# A minibinder against a Bacillaceae HMA domain-containing protein

The starting design was a 91-residue helical minibinder that rested its third and fourth helices against an HMA domain-containing protein from Bacillaceae. All structures and changes in binding were predicted by computation, and none was confirmed by measurement.

Target sequence: MESGVIVVKGMNNQQDADKVLDALLGVWGIGRAEINLKKSEALITYDERMASSHDFEQAVLDSGFGIDFNDSISKDPLNLSKEVNQNEGM

Starting binder sequence: SMERLLEDVRKALEMSEKEFEEFREYFEKVVKKYEEKARGEFGKEGEREIRILYKRFKNGIKYRKEELKDPKVREEMRKDMLNYLKEAANN

Predicted starting complex, target first:
Amino acid sequence: MESGVIVVKGMNNQQDADKVLDALLGVWGIGRAEINLKKSEALITYDERMASSHDFEQAVLDSGFGIDFNDSISKDPLNLSKEVNQNEGM
Amino acid sequence: SMERLLEDVRKALEMSEKEFEEFREYFEKVVKKYEEKARGEFGKEGEREIRILYKRFKNGIKYRKEELKDPKVREEMRKDMLNYLKEAANN
Repeated sequence: MESGVIVVKGMNNQQDADKVLDALLGVWGIGRAEINLKKSEALITYDERMASSHDFEQAVLDSGFGIDFNDSISKDPLNLSKEVNQNEGM
Repeated sequence: SMERLLEDVRKALEMSEKEFEEFREYFEKVVKKYEEKARGEFGKEGEREIRILYKRFKNGIKYRKEELKDPKVREEMRKDMLNYLKEAANN
């Protein structure tokens, strides 16, 4: 069971928060999802055997909201691979 | 619709006729449970549970399309989905 924080753009009211929550709960492998509207954050737990953080990010995007990738905290190996690729420019 | 979703899942996971019959049986049980909740005092929660159920199964095959080319992944997902439905129907 892994956890993550997604910083959501364009989520300005409780109706938006409900849409984002529904999107996250609609991903196979989800455990729990909570929305902090004041911080524009979604906190998730999920079964890493069934899903990655990318799936939840895609679900948020598919529901019509944006993501601030710079402030989102994910322990998904895909993020680590992205950082390694930046270092290969030398 | 339920029939379209069930057929899409059957095809994506290559369920046998026997597996699909059991899968459909439990899916229908869960939907019936949530529909009954939707008609009661907690109707809003019941309606939400139905929406999430459909999204979760639809997105489960959508987001894993590439992984589902592996028959081991298909078999594991058939088991996981059935176990999920059995737990939801019985709780």

Residues below belong to the binder unless marked as the target's. On helix 3, R48 and R51 formed salt bridges with target D22, I52 lay against target L25, and R56 and N59 hydrogen-bonded to the target backbone at L25 and G26, respectively. K62 and Y63 engaged target D62, with Y63 also covering target V27, D55, Q58 and A59.

R56, F57, M77, M81 and Y84 gathered around W28, a tryptophan in a target loop. On helix 4, E76 and D80 paired with target R49. Each mutant was made from the best design so far, called the template.

## Helix 4 and the target's loops

Once D80S was introduced, the predicted interaction weakened. Serine touched target W28 but gave up the salt bridge to target R49 and the packing against target M50, while M77 lost its contact with the tryptophan. Those losses may together explain the cost.

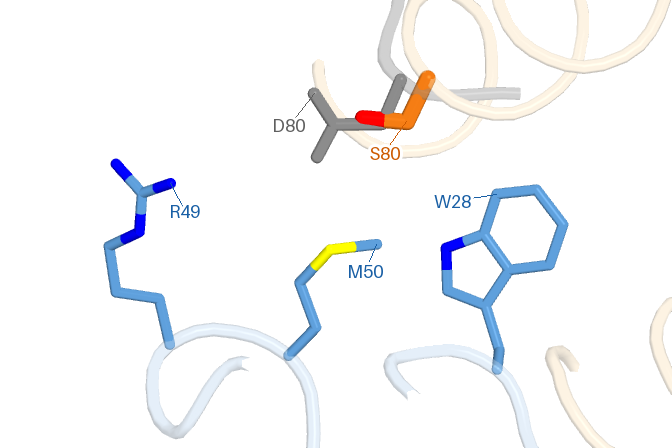
D80S near target W28, R49 and M50, with the old side chain gray, the new one orange and target residues blue. Dashes in these pictures mark polar contacts in a single prediction; the description keeps to bonds found in a majority of the models.

M77F, compared with the template, was predicted to enhance affinity. Both side chains lay against target W28, but a rigid aromatic ring may fit the indole better than flexible methionine. This mutant became the template.

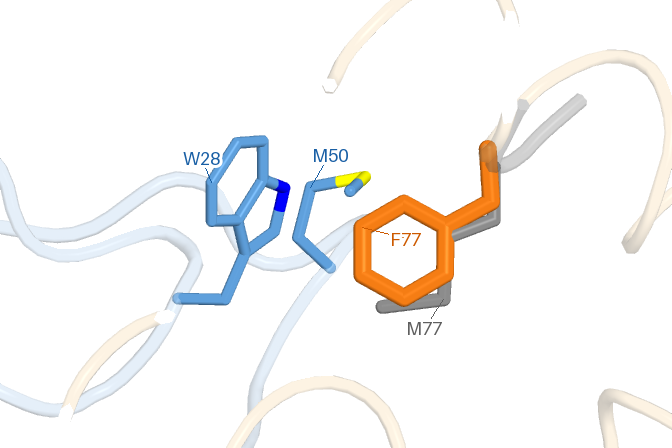
M77F with target W28 and M50.

## Along helix 3

In the calculations, K55N appeared to compromise binding and was set aside. Lysine had grazed target D22 and G26, and asparagine grazed only the glycine. Such faint contacts offered no clear explanation.

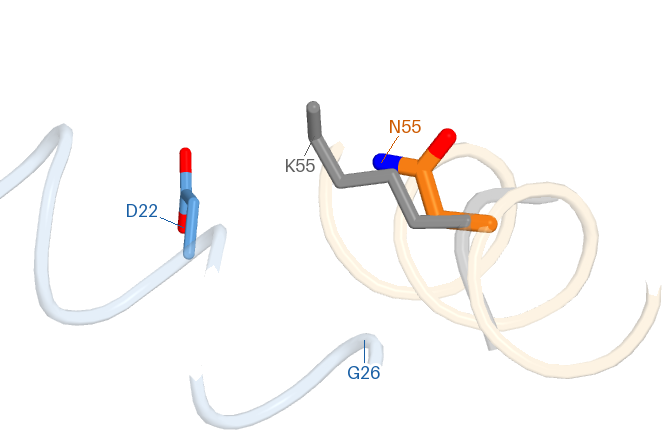
K55N with target D22 and G26.

With R48W+K55Y+K62R in place, the modelled interaction weakened sharply. R48 had packed against target L21 and paired with target D22, and K62 had paired with target D62. The mutant could not be placed reliably, so its contacts and the share of each substitution remained unknown.

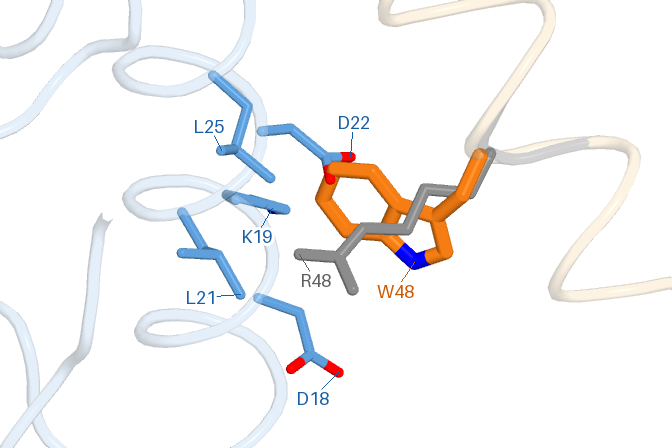
R48W, laid onto the template's pose, with target D18, K19, L21, D22 and L25.

## Around target W28 and M50

Relative to the template, F57L was predicted to reduce affinity. Leucine still met target W28, but Y63 lost target V27, and new contacts from R56 and R64 did not compensate. The smaller side chain probably covered the indole less well.

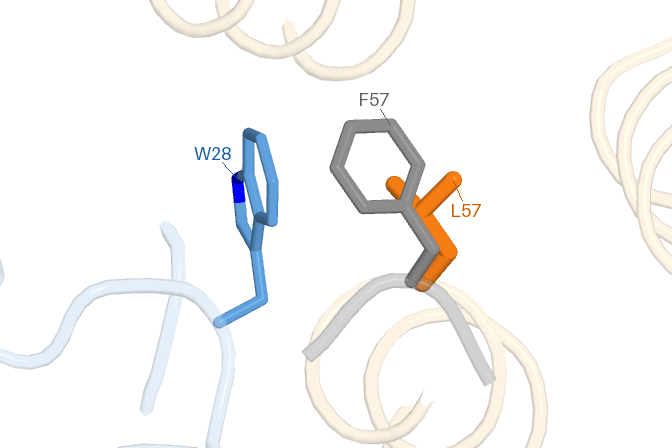
F57L beside target W28.

As modelled, D80H appeared to impair binding. In this template aspartate only brushed target W28 and M50, and histidine brushed just the tryptophan. The contacts did little to explain the result.

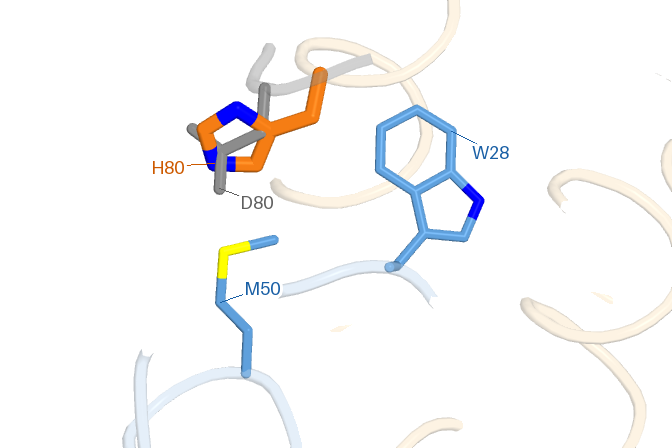
D80H with target W28 and M50.

Once M2K+V9I+D80A was introduced, the computed interaction weakened. Positions 2 and 9, on helix 1, had no stable target contact before or after, and position 80 stayed at the fringe of target W28 and M50. R64 gained a salt bridge to target D55 while Y63 lost target V27. No single substitution could be blamed.

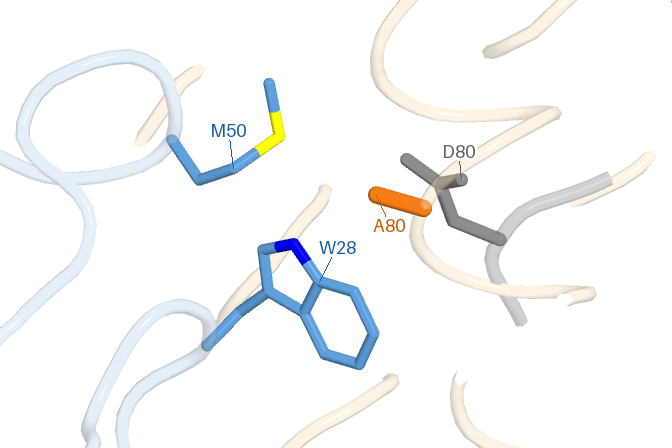
D80A with target W28 and M50.

F77V was predicted to lower affinity far below the template's. The short valine no longer held target W28, and Y63 again lost target V27. With phenylalanine ahead of methionine and valine far behind it, this position seemed to need reach and a broad surface.

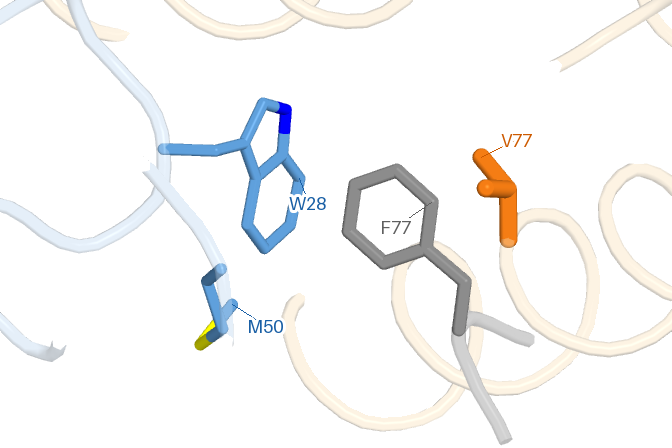
F77V with target W28 and M50.

In the calculations, Y84W appeared to be about neutral, and tyrosine was retained. Either ring rested against target W28, suggesting that the extra aromatic surface added little.

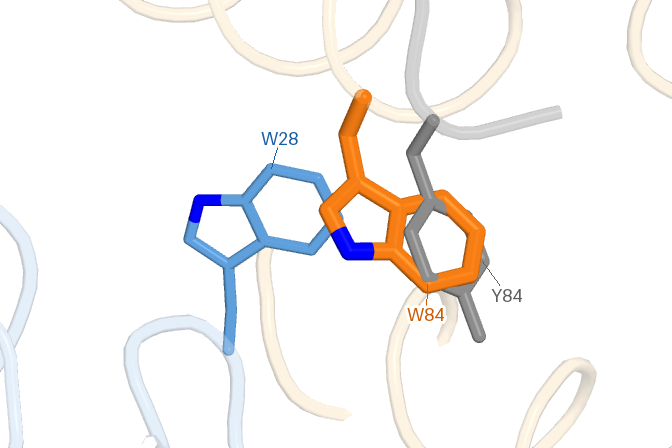
Y84W beside target W28.

Once F42G+R56Q+D80A was introduced, the predicted interaction strengthened greatly, and this mutant became the template. Loop position 42 had no stable target contact in either form. Q56 kept arginine's hydrogen bonds to the target backbone at L25 and G26 but no longer leaned on target W28, while A80 settled against target M50.

Elsewhere, R64 gained packing against target A51, a hydrogen bond to target S52 and a salt bridge to target D55. That network plausibly contributed, but the gain could not be assigned to one substitution, especially as D80A had also appeared in a less favorable combination.

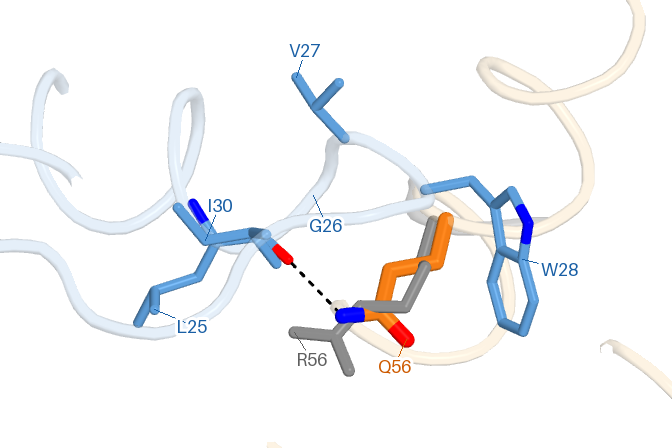
R56Q with target L25, G26, V27, W28 and I30.

## The target surface from M50 to D62

E76I, compared with the new template, was predicted to reduce affinity. Isoleucine packed against target M50, which glutamate had only skimmed, so the added contact did not account for the loss. One possibility is that an acidic residue better suited the neighborhood of target R49, its partner in the starting design.

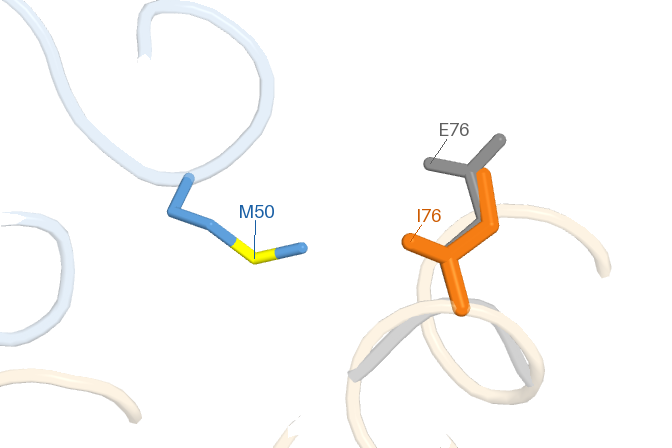
E76I beside target M50.

As modelled, R64N appeared to compromise binding. Arginine's hold on target A51, S52 and D55 gave way to glancing contact with target M50 and D55. Asparagine presumably lacked the length and positive charge to sustain the network.

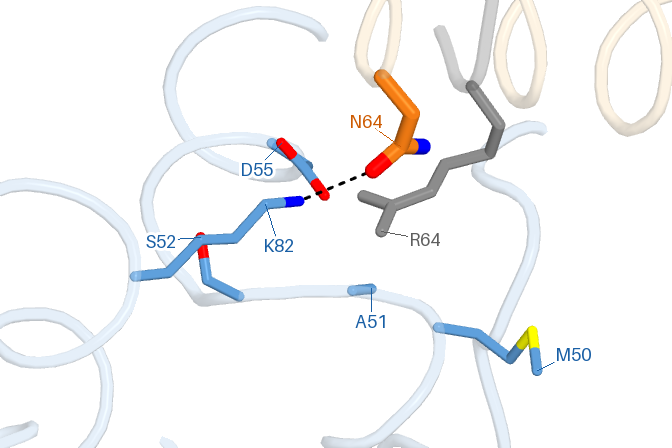
R64N with target M50, A51, S52, D55 and K82.

With K55E+E76P+A80L in place, the computed interaction weakened severely. Position 55 loosened from target G26 and P76 made no lasting contact, although L80 still met target M50. F77 lost that methionine, Y63 lost target V27, and R64 traded its hydrogen bond with target S52 for one to the target M50 backbone. Proline in a helix, added bulk at position 80 or a negative charge near target D22 could each have contributed.

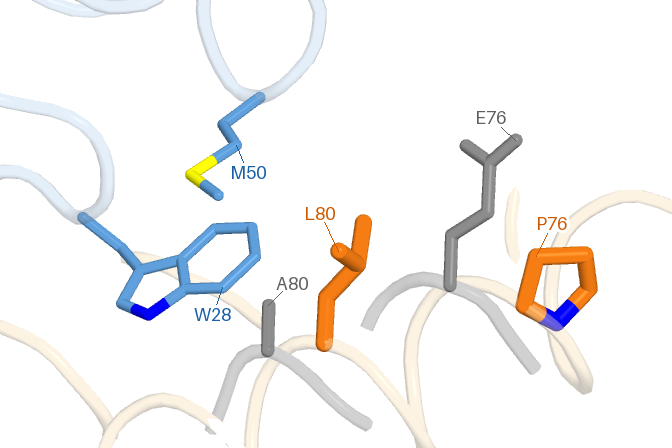
A80L and E76P with target W28 and M50.

Against the template, I52V+K62R+R64M was predicted to reduce affinity greatly. V52 preserved the packing against target L25 and R62 the salt bridge to target D62, but uncharged M64 retained none of arginine's contacts. A80 also lost target M50, and added contacts from R48 and K55 did not make up the difference. Position 64 was a likely contributor, though it was not isolated here.

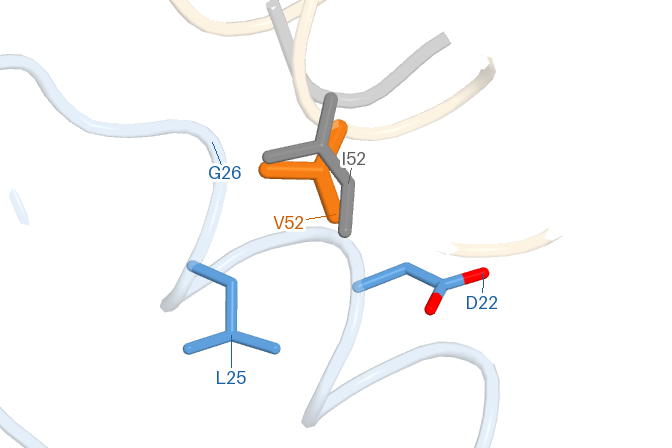
I52V with target D22, L25 and G26.

In the calculations, K62V+R64E+M81F appeared to impair binding severely, and no reliable arrangement of the complex emerged. The substitutions removed the positive partners of target D55 and D62 and enlarged a residue touching target W28. Repulsion between E64 and that acidic surface was plausible, but there were no new contacts to check.

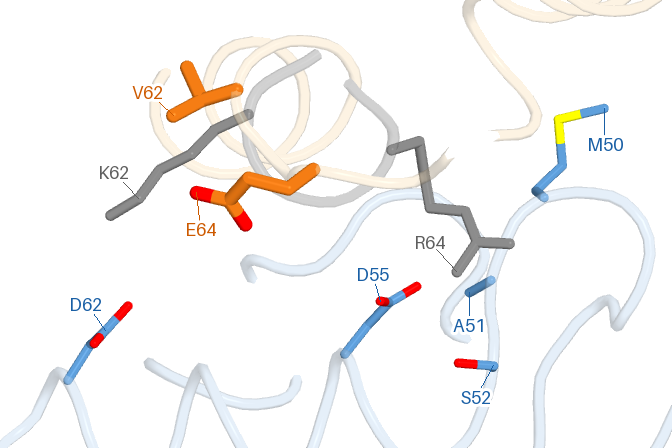
R64E and K62V, laid onto the template's pose, with target M50, A51, S52, D55 and D62.

Once A80I was introduced, the predicted interaction weakened sharply. Isoleucine touched target M50 as alanine had, but Q56 lost its backbone hydrogen bond to target G26, Y63 lost target V27, and R64 switched from target S52 to the target M50 backbone. The resemblance to the mutant carrying A80L suggested that bulk here disturbed the seating of helix 3.

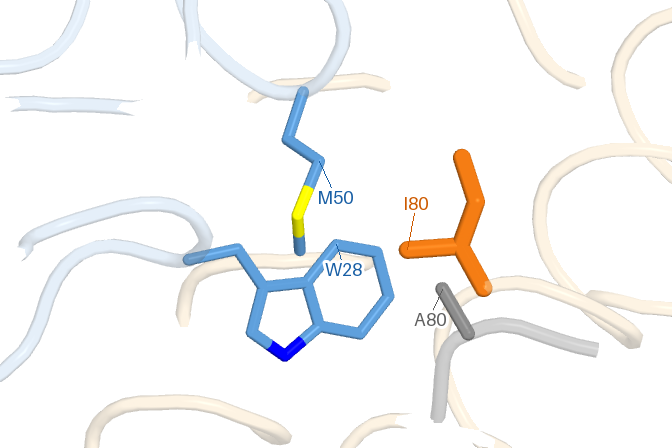
A80I with target W28 and M50.

## Helix 3 and the target stretch from D22 to W28

R48Y+I52Q+R64K, compared with the template, was predicted to reduce affinity greatly. Y48 exchanged the salt bridge to target D22 for contacts with target L25, R32 and A33, and Q52 added a hydrogen bond to the target I30 backbone. K64 still paired with target D55 but left target A51 and S52. The binder shifted, bringing V9 and L13 onto target W28 and detaching Q56 from target L25 and G26. The new contacts were apparently a poor exchange for the old ones.

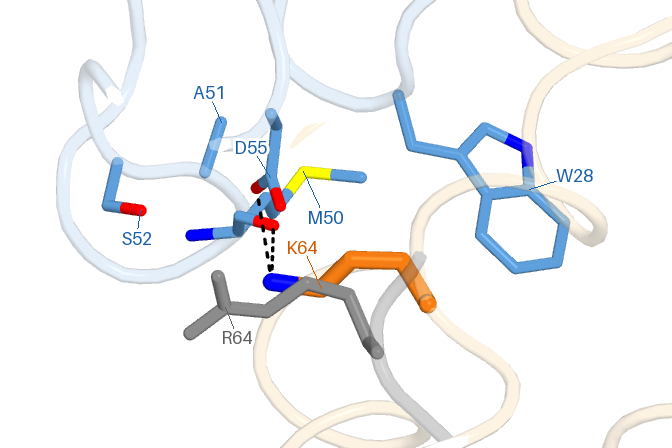
R64K with target W28, M50, A51, S52 and D55.

As modelled on this template, K55N appeared to boost binding, and it was carried forward. Asparagine lay against target G26 as lysine had, while R48 gained packing against target D22. The same substitution had been unfavorable earlier, so its effect seemed to depend on the surrounding residues. The contacts did not fully explain the reversal.

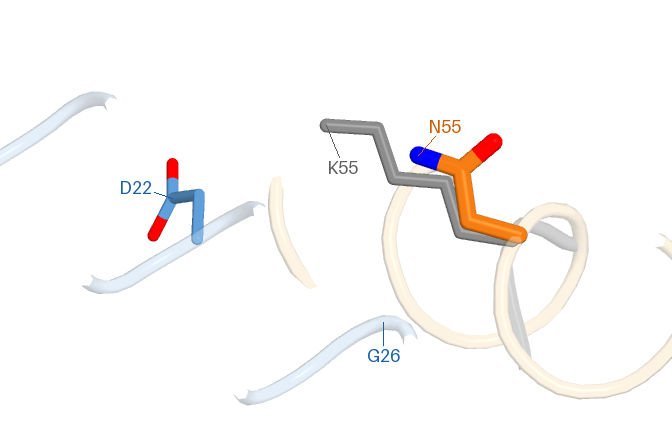
K55N with target D22 and G26.

Once F57L was introduced into that template, the predicted interaction weakened greatly. Leucine now scarcely reached target W28, although R64 gained a hydrogen bond to the target M50 backbone. Losses in both backgrounds pointed to a need for the phenyl ring's broad surface.

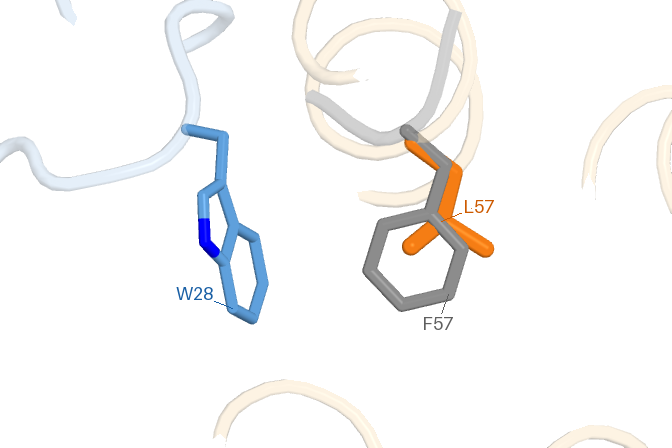
F57L beside target W28.

## The interface as a whole

The best design carried F42G+K55N+R56Q+M77F+D80A. It was predicted to bind far better than the starting design, with a confidently modelled interface.

Final binder sequence: SMERLLEDVRKALEMSEKEFEEFREYFEKVVKKYEEKARGEGGKEGEREIRILYNQFKNGIKYRKEELKDPKVREEFRKAMLNYLKEAANN

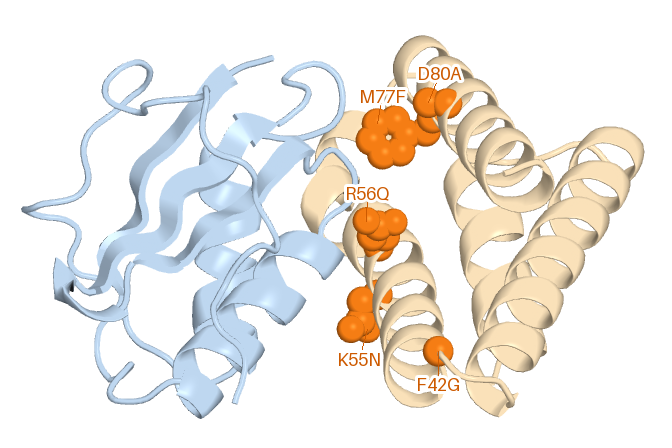
The final complex, with the target pale blue, the binder pale orange and side chains that differ from the start as orange spheres.

The predictions favored a hydrophobic cradle for target W28, with phenylalanine at binder positions 57 and 77, accompanied by M81 and either tyrosine or tryptophan at 84. Beside target M50, they favored a small alanine at 80 over bulkier aliphatic residues, and glutamate over isoleucine at 76.

Along helix 3, the favored design met the target's acidic residues with positive charges: R48 and R51 for target D22, K62 for target D62, and R64 for target D55, the last supported by a single substitution. Between them, I52 and Y63 supplied packing, and polar Q56 and N59 held the target backbone. N55 was favored only in the later background.

The predictions argued against shrinking the aromatics at 57 and 77, crowding position 80 or removing the charge at 64. They also disfavored the combination that shifted the binder away from the target backbone at L25 and G26, despite the new contacts it made.